Reshaping a nanobody against chorismate lyase

A tryptophan sits on a strand of chorismate lyase from Haemophilus paracuniculus, at a site it shares with several prolines and charged side chains. This enzyme is the target, and the binder is a nanobody. All structures and binding effects here are computed, not measured, and may be mistaken.

Target sequence: MIKLTDLDRFRAILQAPQNAHLNLPTNIAEWVDHQGSLTQKLLQVCGDLKVKISREEWVEISENPTACWLREVVLQCGNQNWVFAQTWIPKPTVENVAQSVLTLGDQPIGLWLFAQNPQRVDFQYGQDAETGLFYRHSHYLLHNYPLEIRELFLPDFTFKKD

Starting nanobody: QVQLVESGGGLVQPGGSLRLSCAASRSIASFLLTGWYRQAPGKERESVASHFIGESPDYADSVKGRFTISRDNAKNTVYLQMNSLKPEDTAVYYCTTRRGIFGPRSWGQGTQVTVSS

In silico complex, binder last:
Amino acid sequence: MIKLTDLDRFRAILQAPQNAHLNLPTNIAEWVDHQGSLTQKLLQVCGDLKVKISREEWVEISENPTACWLREVVLQCGNQNWVFAQTWIPKPTVENVAQSVLTLGDQPIGLWLFAQNPQRVDFQYGQDAETGLFYRHSHYLLHNYPLEIRELFLPDFTFKKD
Amino acid sequence: QVQLVESGGGLVQPGGSLRLSCAASRSIASFLLTGWYRQAPGKERESVASHFIGESPDYADSVKGRFTISRDNAKNTVYLQMNSLKPEDTAVYYCTTRRGIFGPRSWGQGTQVTVSS
Repeated sequence: MIKLTDLDRFRAILQAPQNAHLNLPTNIAEWVDHQGSLTQKLLQVCGDLKVKISREEWVEISENPTACWLREVVLQCGNQNWVFAQTWIPKPTVENVAQSVLTLGDQPIGLWLFAQNPQRVDFQYGQDAETGLFYRHSHYLLHNYPLEIRELFLPDFTFKKD
Repeated sequence: QVQLVESGGGLVQPGGSLRLSCAASRSIASFLLTGWYRQAPGKERESVASHFIGESPDYADSVKGRFTISRDNAKNTVYLQMNSLKPEDTAVYYCTTRRGIFGPRSWGQGTQVTVSS
């Protein structure tokens, strides 16, 4: 049950230049600082993980020479909204190494991406001051072409202890 | 926060060449955009060369065929090879980068290039 105003707030959190060095408890760090596919980690604790697409479109980005394909989803476990995720894929990346993302549908993009052994070349995480929600920004190269993934852990998500 | 340090500027006669270097404090393999701008006294800063990863470099008309942007990821360095220099190329040259699709550009402090007989 995600309203349009909630989506706009989540988008704003992921777009803000947040810079935080957090001393995270172990249970939170295991998720927020995870070095692999977040989707694969979610599948270990959710047997009914679903992808609900909120946006899929070409977006012109200020000061970039080319458009990006935006895939924006909510990852749901049962009836709970767990993660709001954006994958930003520049047009050269789509055209050269990622054309299949245009027709991916409701399949988790993380499974498709990580099967191709992408290189993570930058990673940041933080906590939104207003909402307290944790987020992560990952920059990848897929066969030397860039893409970015931004992920926000939503209020229904519980950082479980081992 | 990326720190950029330009070097390689100096005084050169018309028709000469210079190679500018821009050393980055972080790996440049993740940089989406690298480029060079210049600013002559009393003028606005203008783009000279830019390179979006995965595409061909773009150049200002005034430097096409004379200037070449390149990068060496192993050395975390971006270069500008400047050939057939003219007095009109006299300016402070700035290296610039953008690490991700979003976020601010980083700028160096600049290196002076003077082309004078």

Numbering is sequential along each chain, not by an antibody scheme. Each variant is compared with the parent sequence, the best design up to that point. Swaps are always in the binder, and the residues they touch belong to the target.

The first variant puts valine in place of Ile101, a CDR3 residue that rests against the target's Ile61, Cys68, Trp88, Pro90 and Glu148 and makes backbone hydrogen bonds to Asn64 and Glu148. Predicted binding is essentially unchanged, so isoleucine stays. The shorter valine keeps only Trp88 and Glu148, but the binder's Arg26 and Arg99 pick up the target's Gln124, which may compensate.

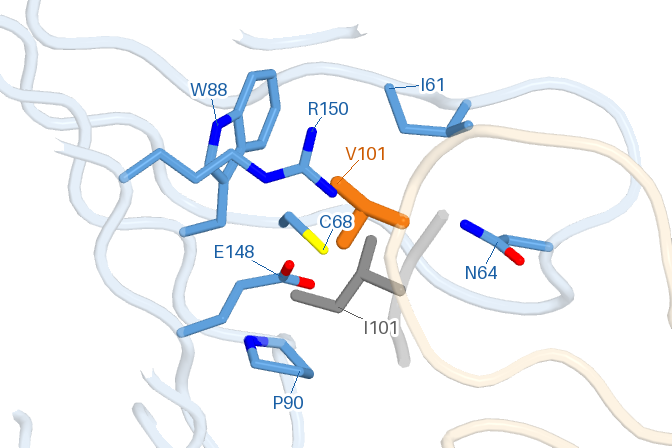
Valine in place of Ile101 near Trp88, Pro90 and Glu148, with the old side chain gray, the new one orange and target residues blue. Only one of the repeated predictions is pictured each time, with dashes for its possible hydrogen bonds; a bond that most other predictions lack is treated as absent in the text.

The next variant has leucine in place of Ala29, tyrosine in place of Leu32 and asparagine in place of Arg105. In CDR1, Ala29 grazes Leu141 and Leu32 lies against Pro146, while Arg105 in CDR3 forms a salt bridge with Glu63. The modelled interface improves, and all three swaps enter the parent sequence. Tyr32 spans Pro90 and Pro146, whereas Leu29 and Asn105 only brush the target. Aromatic rings stack well on prolines, so the tyrosine plausibly helps, though its share cannot be separated.

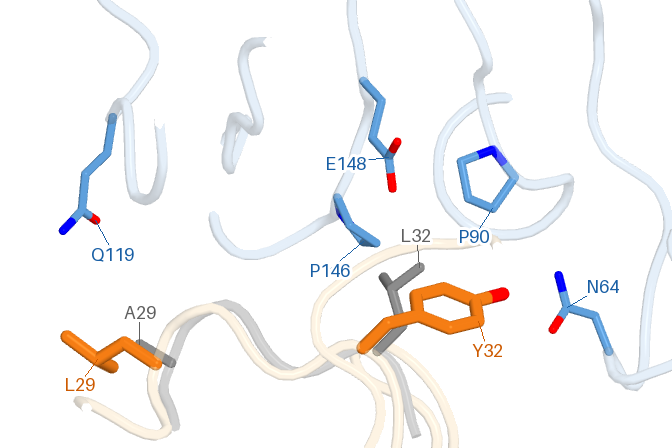
Tyrosine in place of Leu32 and leucine in place of Ala29, with the target's Pro90, Gln119 and Pro146.

Threonine in place of Ile53 comes with leucine in place of Phe102. Ile53, in CDR2, touches Leu141 and Pro146, and Phe102 sits against Ile61, Trp88 and Arg150. This variant scores far above the parent sequence and replaces it. Thr53 retains Pro146, Leu102 keeps the phenylalanine's partners, and the binder's Ser30, Arg99 and Ile101 gain contact with Asp122, Gln124 and Leu147, respectively. Smaller side chains may let the loops settle more closely, but either swap could be responsible.

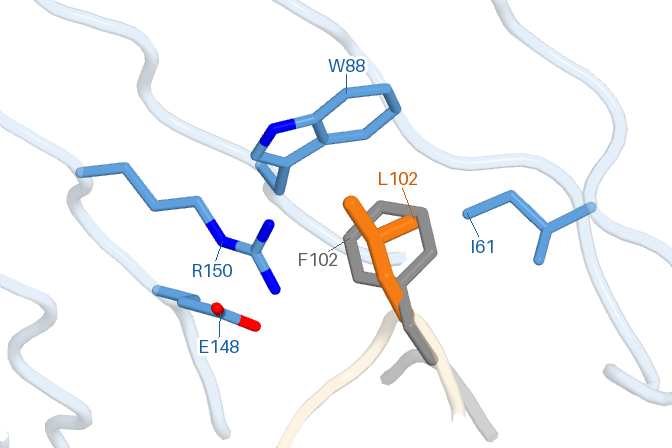
Leucine in place of Phe102, beside the target's Ile61, Trp88 and Arg150.

Arginine then goes in place of Pro104, a CDR3 residue with no lasting hold on the target. The result is expected to be a stronger binder, and the swap is carried forward. Arg104 makes no lasting contact either, so the contacts do not explain the gain. Removing proline's rigid ring might ease the shape of the loop.

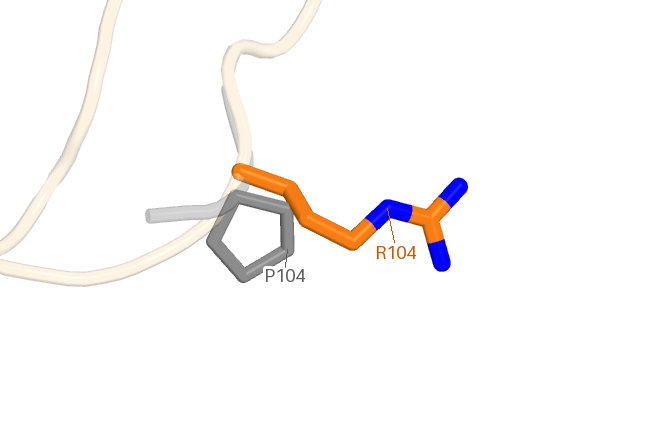
Arginine in place of Pro104, with no target residue close enough to be drawn.

Another variant has lysine in place of Arg99. This CDR3 arginine forms a salt bridge with Asp122, lies along Gln124 and hydrogen-bonds to it, and makes a backbone hydrogen bond to His139. Predicted binding is sharply reduced, and arginine stays. Lysine preserves the salt bridge but loses Gln124 and His139. Positive charge alone seems insufficient, probably because arginine's broad, flat tip can engage neighbouring side chains at once.

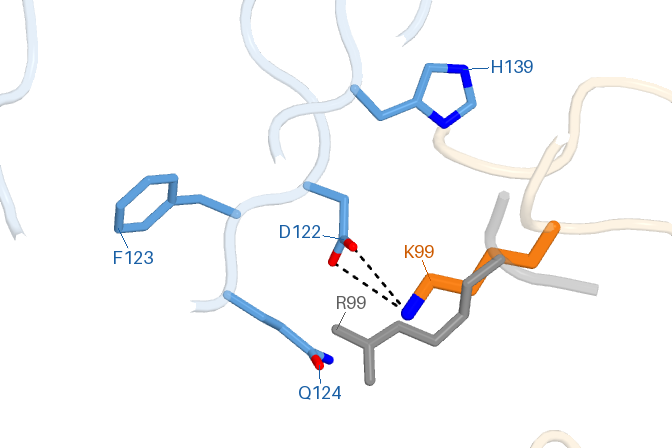
Lysine in place of Arg99, with the target's Asp122, Gln124 and His139.

Tyrosine is tried in place of both Gly100, which lightly touches His139 and Glu148, and Leu102, which meets Ile61, Trp88 and Arg150. The modelled interface deteriorates greatly, and both swaps are dropped. Tyr100 hydrogen-bonds to Gln124 and Tyr102 to Gln15, but position 102 loses Ile61 and the binder's Arg99 no longer lies along Gln124. The rings may crowd the loop out of its fit despite the added bonds.

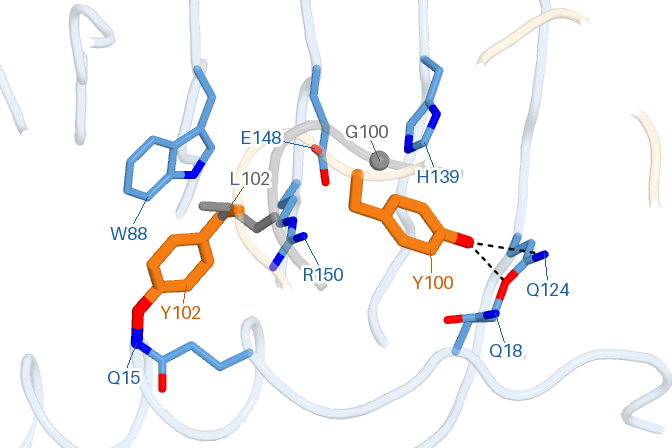
Tyrosines in place of Gly100 and Leu102, with the target's Gln15, Trp88, Gln124, His139 and Arg150.

Isoleucine in place of Arg99 is paired with tryptophan in place of Leu102, altering the partner of Asp122, Gln124 and His139 along with that of Ile61, Trp88 and Arg150. The variant is predicted to bind more weakly and is set aside. Trp102 keeps the leucine's contacts and adds Gln15. Ile99 holds the backbone bond to His139 but gives up the salt bridge and Gln124, a likely cost, although the tryptophan's bulk may also matter.

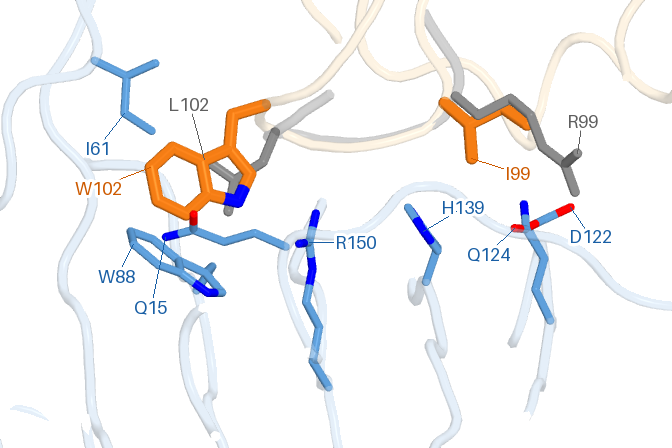
Isoleucine in place of Arg99 and tryptophan in place of Leu102, with the target's Trp88, Asp122, Gln124 and Arg150.

Next come glycine in place of Glu55, which leans on Pro92 from CDR2, and glutamate in place of Arg104, which has no regular partner. The variant scores about level with the parent sequence, which is retained. Neither new residue holds on to the target. Unless the effects cancel, both the Pro92 contact and the sign of the charge at 104 seem to matter little.

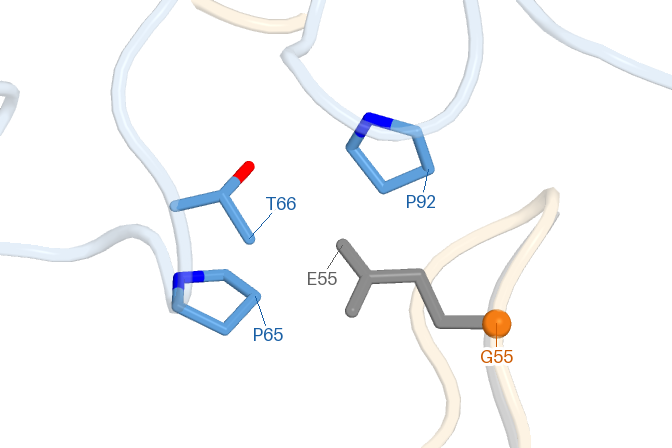
Glycine in place of Glu55, near the target's Pro65, Thr66 and Pro92.

Aspartate in place of Gly100 accompanies methionine in place of Ile101. The glycine skims His139 and Glu148, while the isoleucine now sits on Trp88, Pro90 and Leu147, its backbone bonded to Asn64 and Glu148. Predicted binding is much reduced, and neither swap is kept. The binder shifts, and Asp100 lies near the similarly charged Glu148. Met101 still finds hydrophobic partners, but the binder's hydrogen bonds to Asn64 are lost. Charge repulsion is a plausible cause, though not an isolated one.

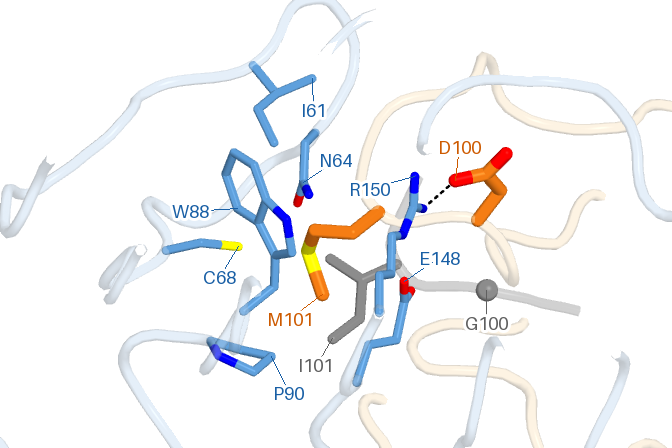
Aspartate in place of Gly100 and methionine in place of Ile101, with the target's Asn64, Trp88 and Glu148.

A further variant carries asparagine in place of Thr53, which touches Pro146, and phenylalanine in place of Arg98, a CDR3 residue hydrogen-bonded to Asn64. It scores far below the parent sequence and is discarded. The model cannot place this binder reliably, so no new contacts can be read. Phenylalanine's side chain cannot supply arginine's hydrogen bond, but either swap may be at fault.

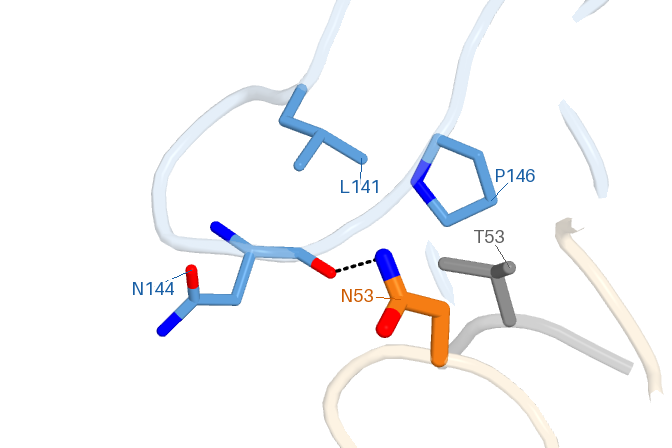
Asparagine in place of Thr53, with the target's Leu141, Asn144 and Pro146.

Arginine is put in place of Tyr32, the ring spanning Pro90 and Pro146. This is expected to be a much weaker binder, so tyrosine remains. Arg32 reaches Pro90 but not Pro146, which both leucine and tyrosine touch. A flexible, charged side chain probably makes a poor cover for this nonpolar patch.

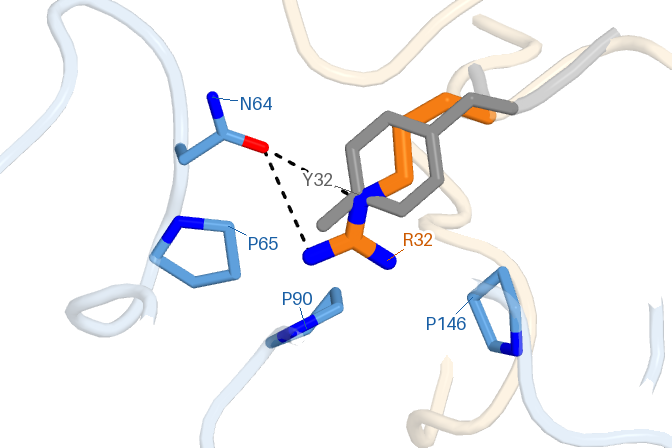
Arginine in place of Tyr32, beside the target's Pro90 and Pro146.

Proline in place of Leu29, which grazes Gln119 and Val121, is combined with leucine in place of Ile101, which lies on Trp88, Pro90 and Leu147. The modelled interface deteriorates markedly, and the parent sequence stands. Leu101 keeps the backbone bonds and loses only Leu147, while Pro29 stays at the fringe. Such small contact changes hardly account for the drop. Proline may distort CDR1, or leucine's different branching may fit poorly.

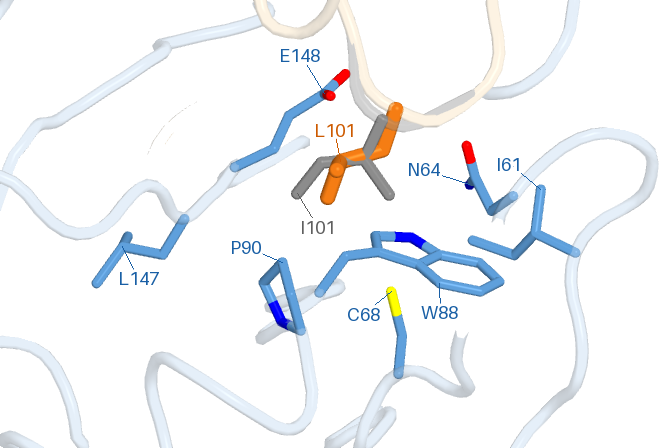
Leucine in place of Ile101, with the target's Trp88, Pro90, Leu147 and Glu148.

Serine goes in place of Gly100, with its faint touch on His139 and Glu148. The variant is predicted to bind more weakly, so glycine is kept. Ser100 hydrogen-bonds to Glu148 and Arg150, yet the binder's Arg26 loses its salt bridge to Asp122. Together with the tyrosine and aspartate variants, this suggests that the loop needs glycine's small size or backbone freedom.

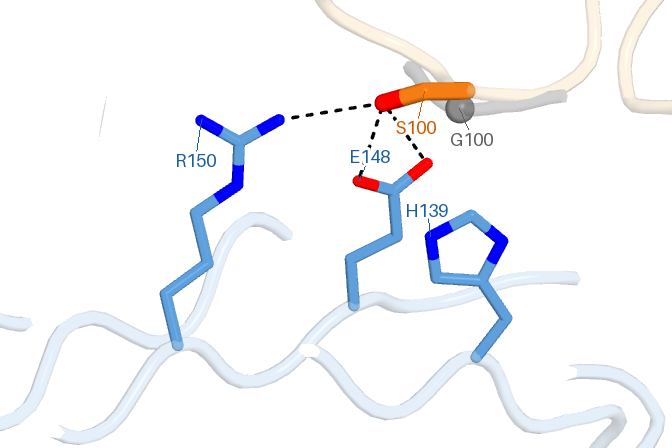
Serine in place of Gly100, with the target's His139, Glu148 and Arg150.

Another variant has asparagine in place of Phe52, leucine in place of Gly54 and threonine in place of Ile101. In CDR2, Phe52 rests on Asn64 and Pro65, and Gly54 skirts Pro92 and Asn144 to Pro146, while Ile101 covers Trp88, Pro90 and Leu147. Predicted binding falls steeply, and none is adopted. No dependable binding position emerges. Making hydrophobic contacts polar could be the cause, as could adding bulk at 54.

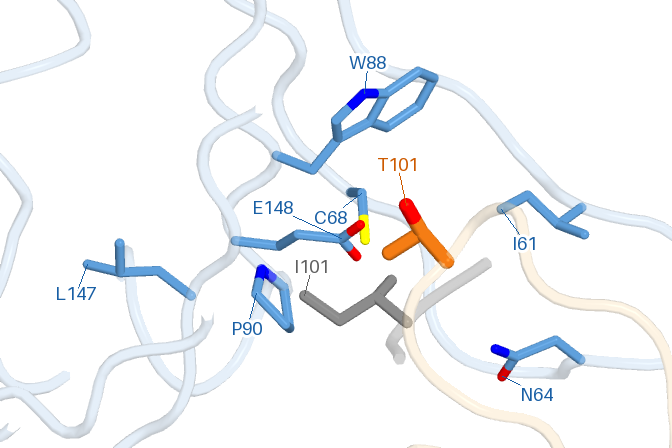
Threonine in place of Ile101, with the target's Trp88, Pro90 and Leu147.

Aspartate is tried in place of Ile101, the residue seated on Trp88, Pro90 and Leu147 with backbone bonds to Asn64 and Glu148. The variant scores far below the parent sequence and is not kept. Asp101 forms a salt bridge with Arg150, but the binder moves, the isoleucine's contacts vanish and the binder's Phe52 leaves Asn64 and Pro65. The new charge pair apparently cannot repay the loss of a hydrophobic anchor.

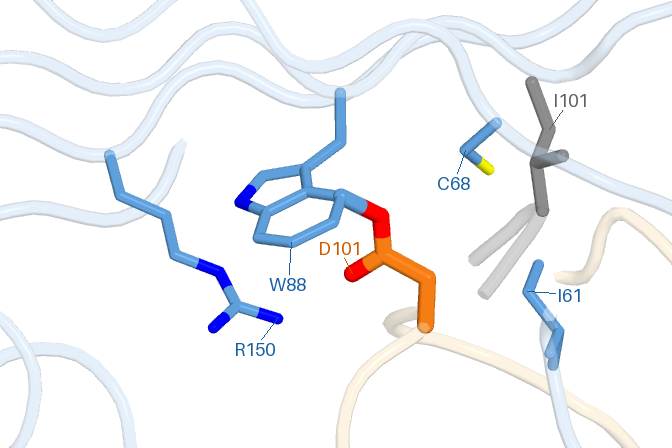
Aspartate in place of Ile101, with the old binder laid onto the new pose and the target's Ile61, Trp88 and Arg150 shown.

The best design overall carries Leu29, Tyr32, Thr53, Leu102, Arg104 and Asn105. It is predicted to bind far more tightly than the starting nanobody, and its interface is modelled with confidence.

Final nanobody: QVQLVESGGGLVQPGGSLRLSCAASRSILSFYLTGWYRQAPGKERESVASHFTGESPDYADSVKGRFTISRDNAKNTVYLQMNSLKPEDTAVYYCTTRRGILGRNSWGQGTQVTVSS

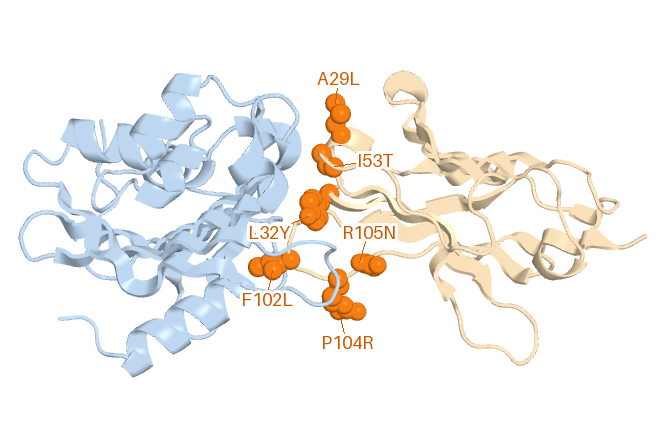
The final complex, with the target pale blue, the binder pale orange and the side chains that differ from the start as orange spheres.

Against this target, the predictions favor an interface carried by CDR3. They favor Arg99 for the target's Asp122 and Gln124, glycine at 100, and a branched hydrophobic residue at 101 on Trp88, with backbone bonding to Glu148. Isoleucine serves there, and valine matches it in the starting design. Leucine suits 102, beside Ile61 and Arg150, although it is never tested alone. Around this core, the best design has Tyr32 across the target's Pro90 and Pro146, Thr53 on Pro146, Phe52 and Arg98 at Asn64, and Arg26 paired with Asp122. Positions 55 and 104 appear more forgiving, though arginine is preferred to proline at 104.

The predictions argue against lysine at 99, side chains at 100, negative charge at 101 and arginine at 32, and less certainly against large rings at 102. A new hydrogen bond or salt bridge is not expected to help when it disturbs the existing fit.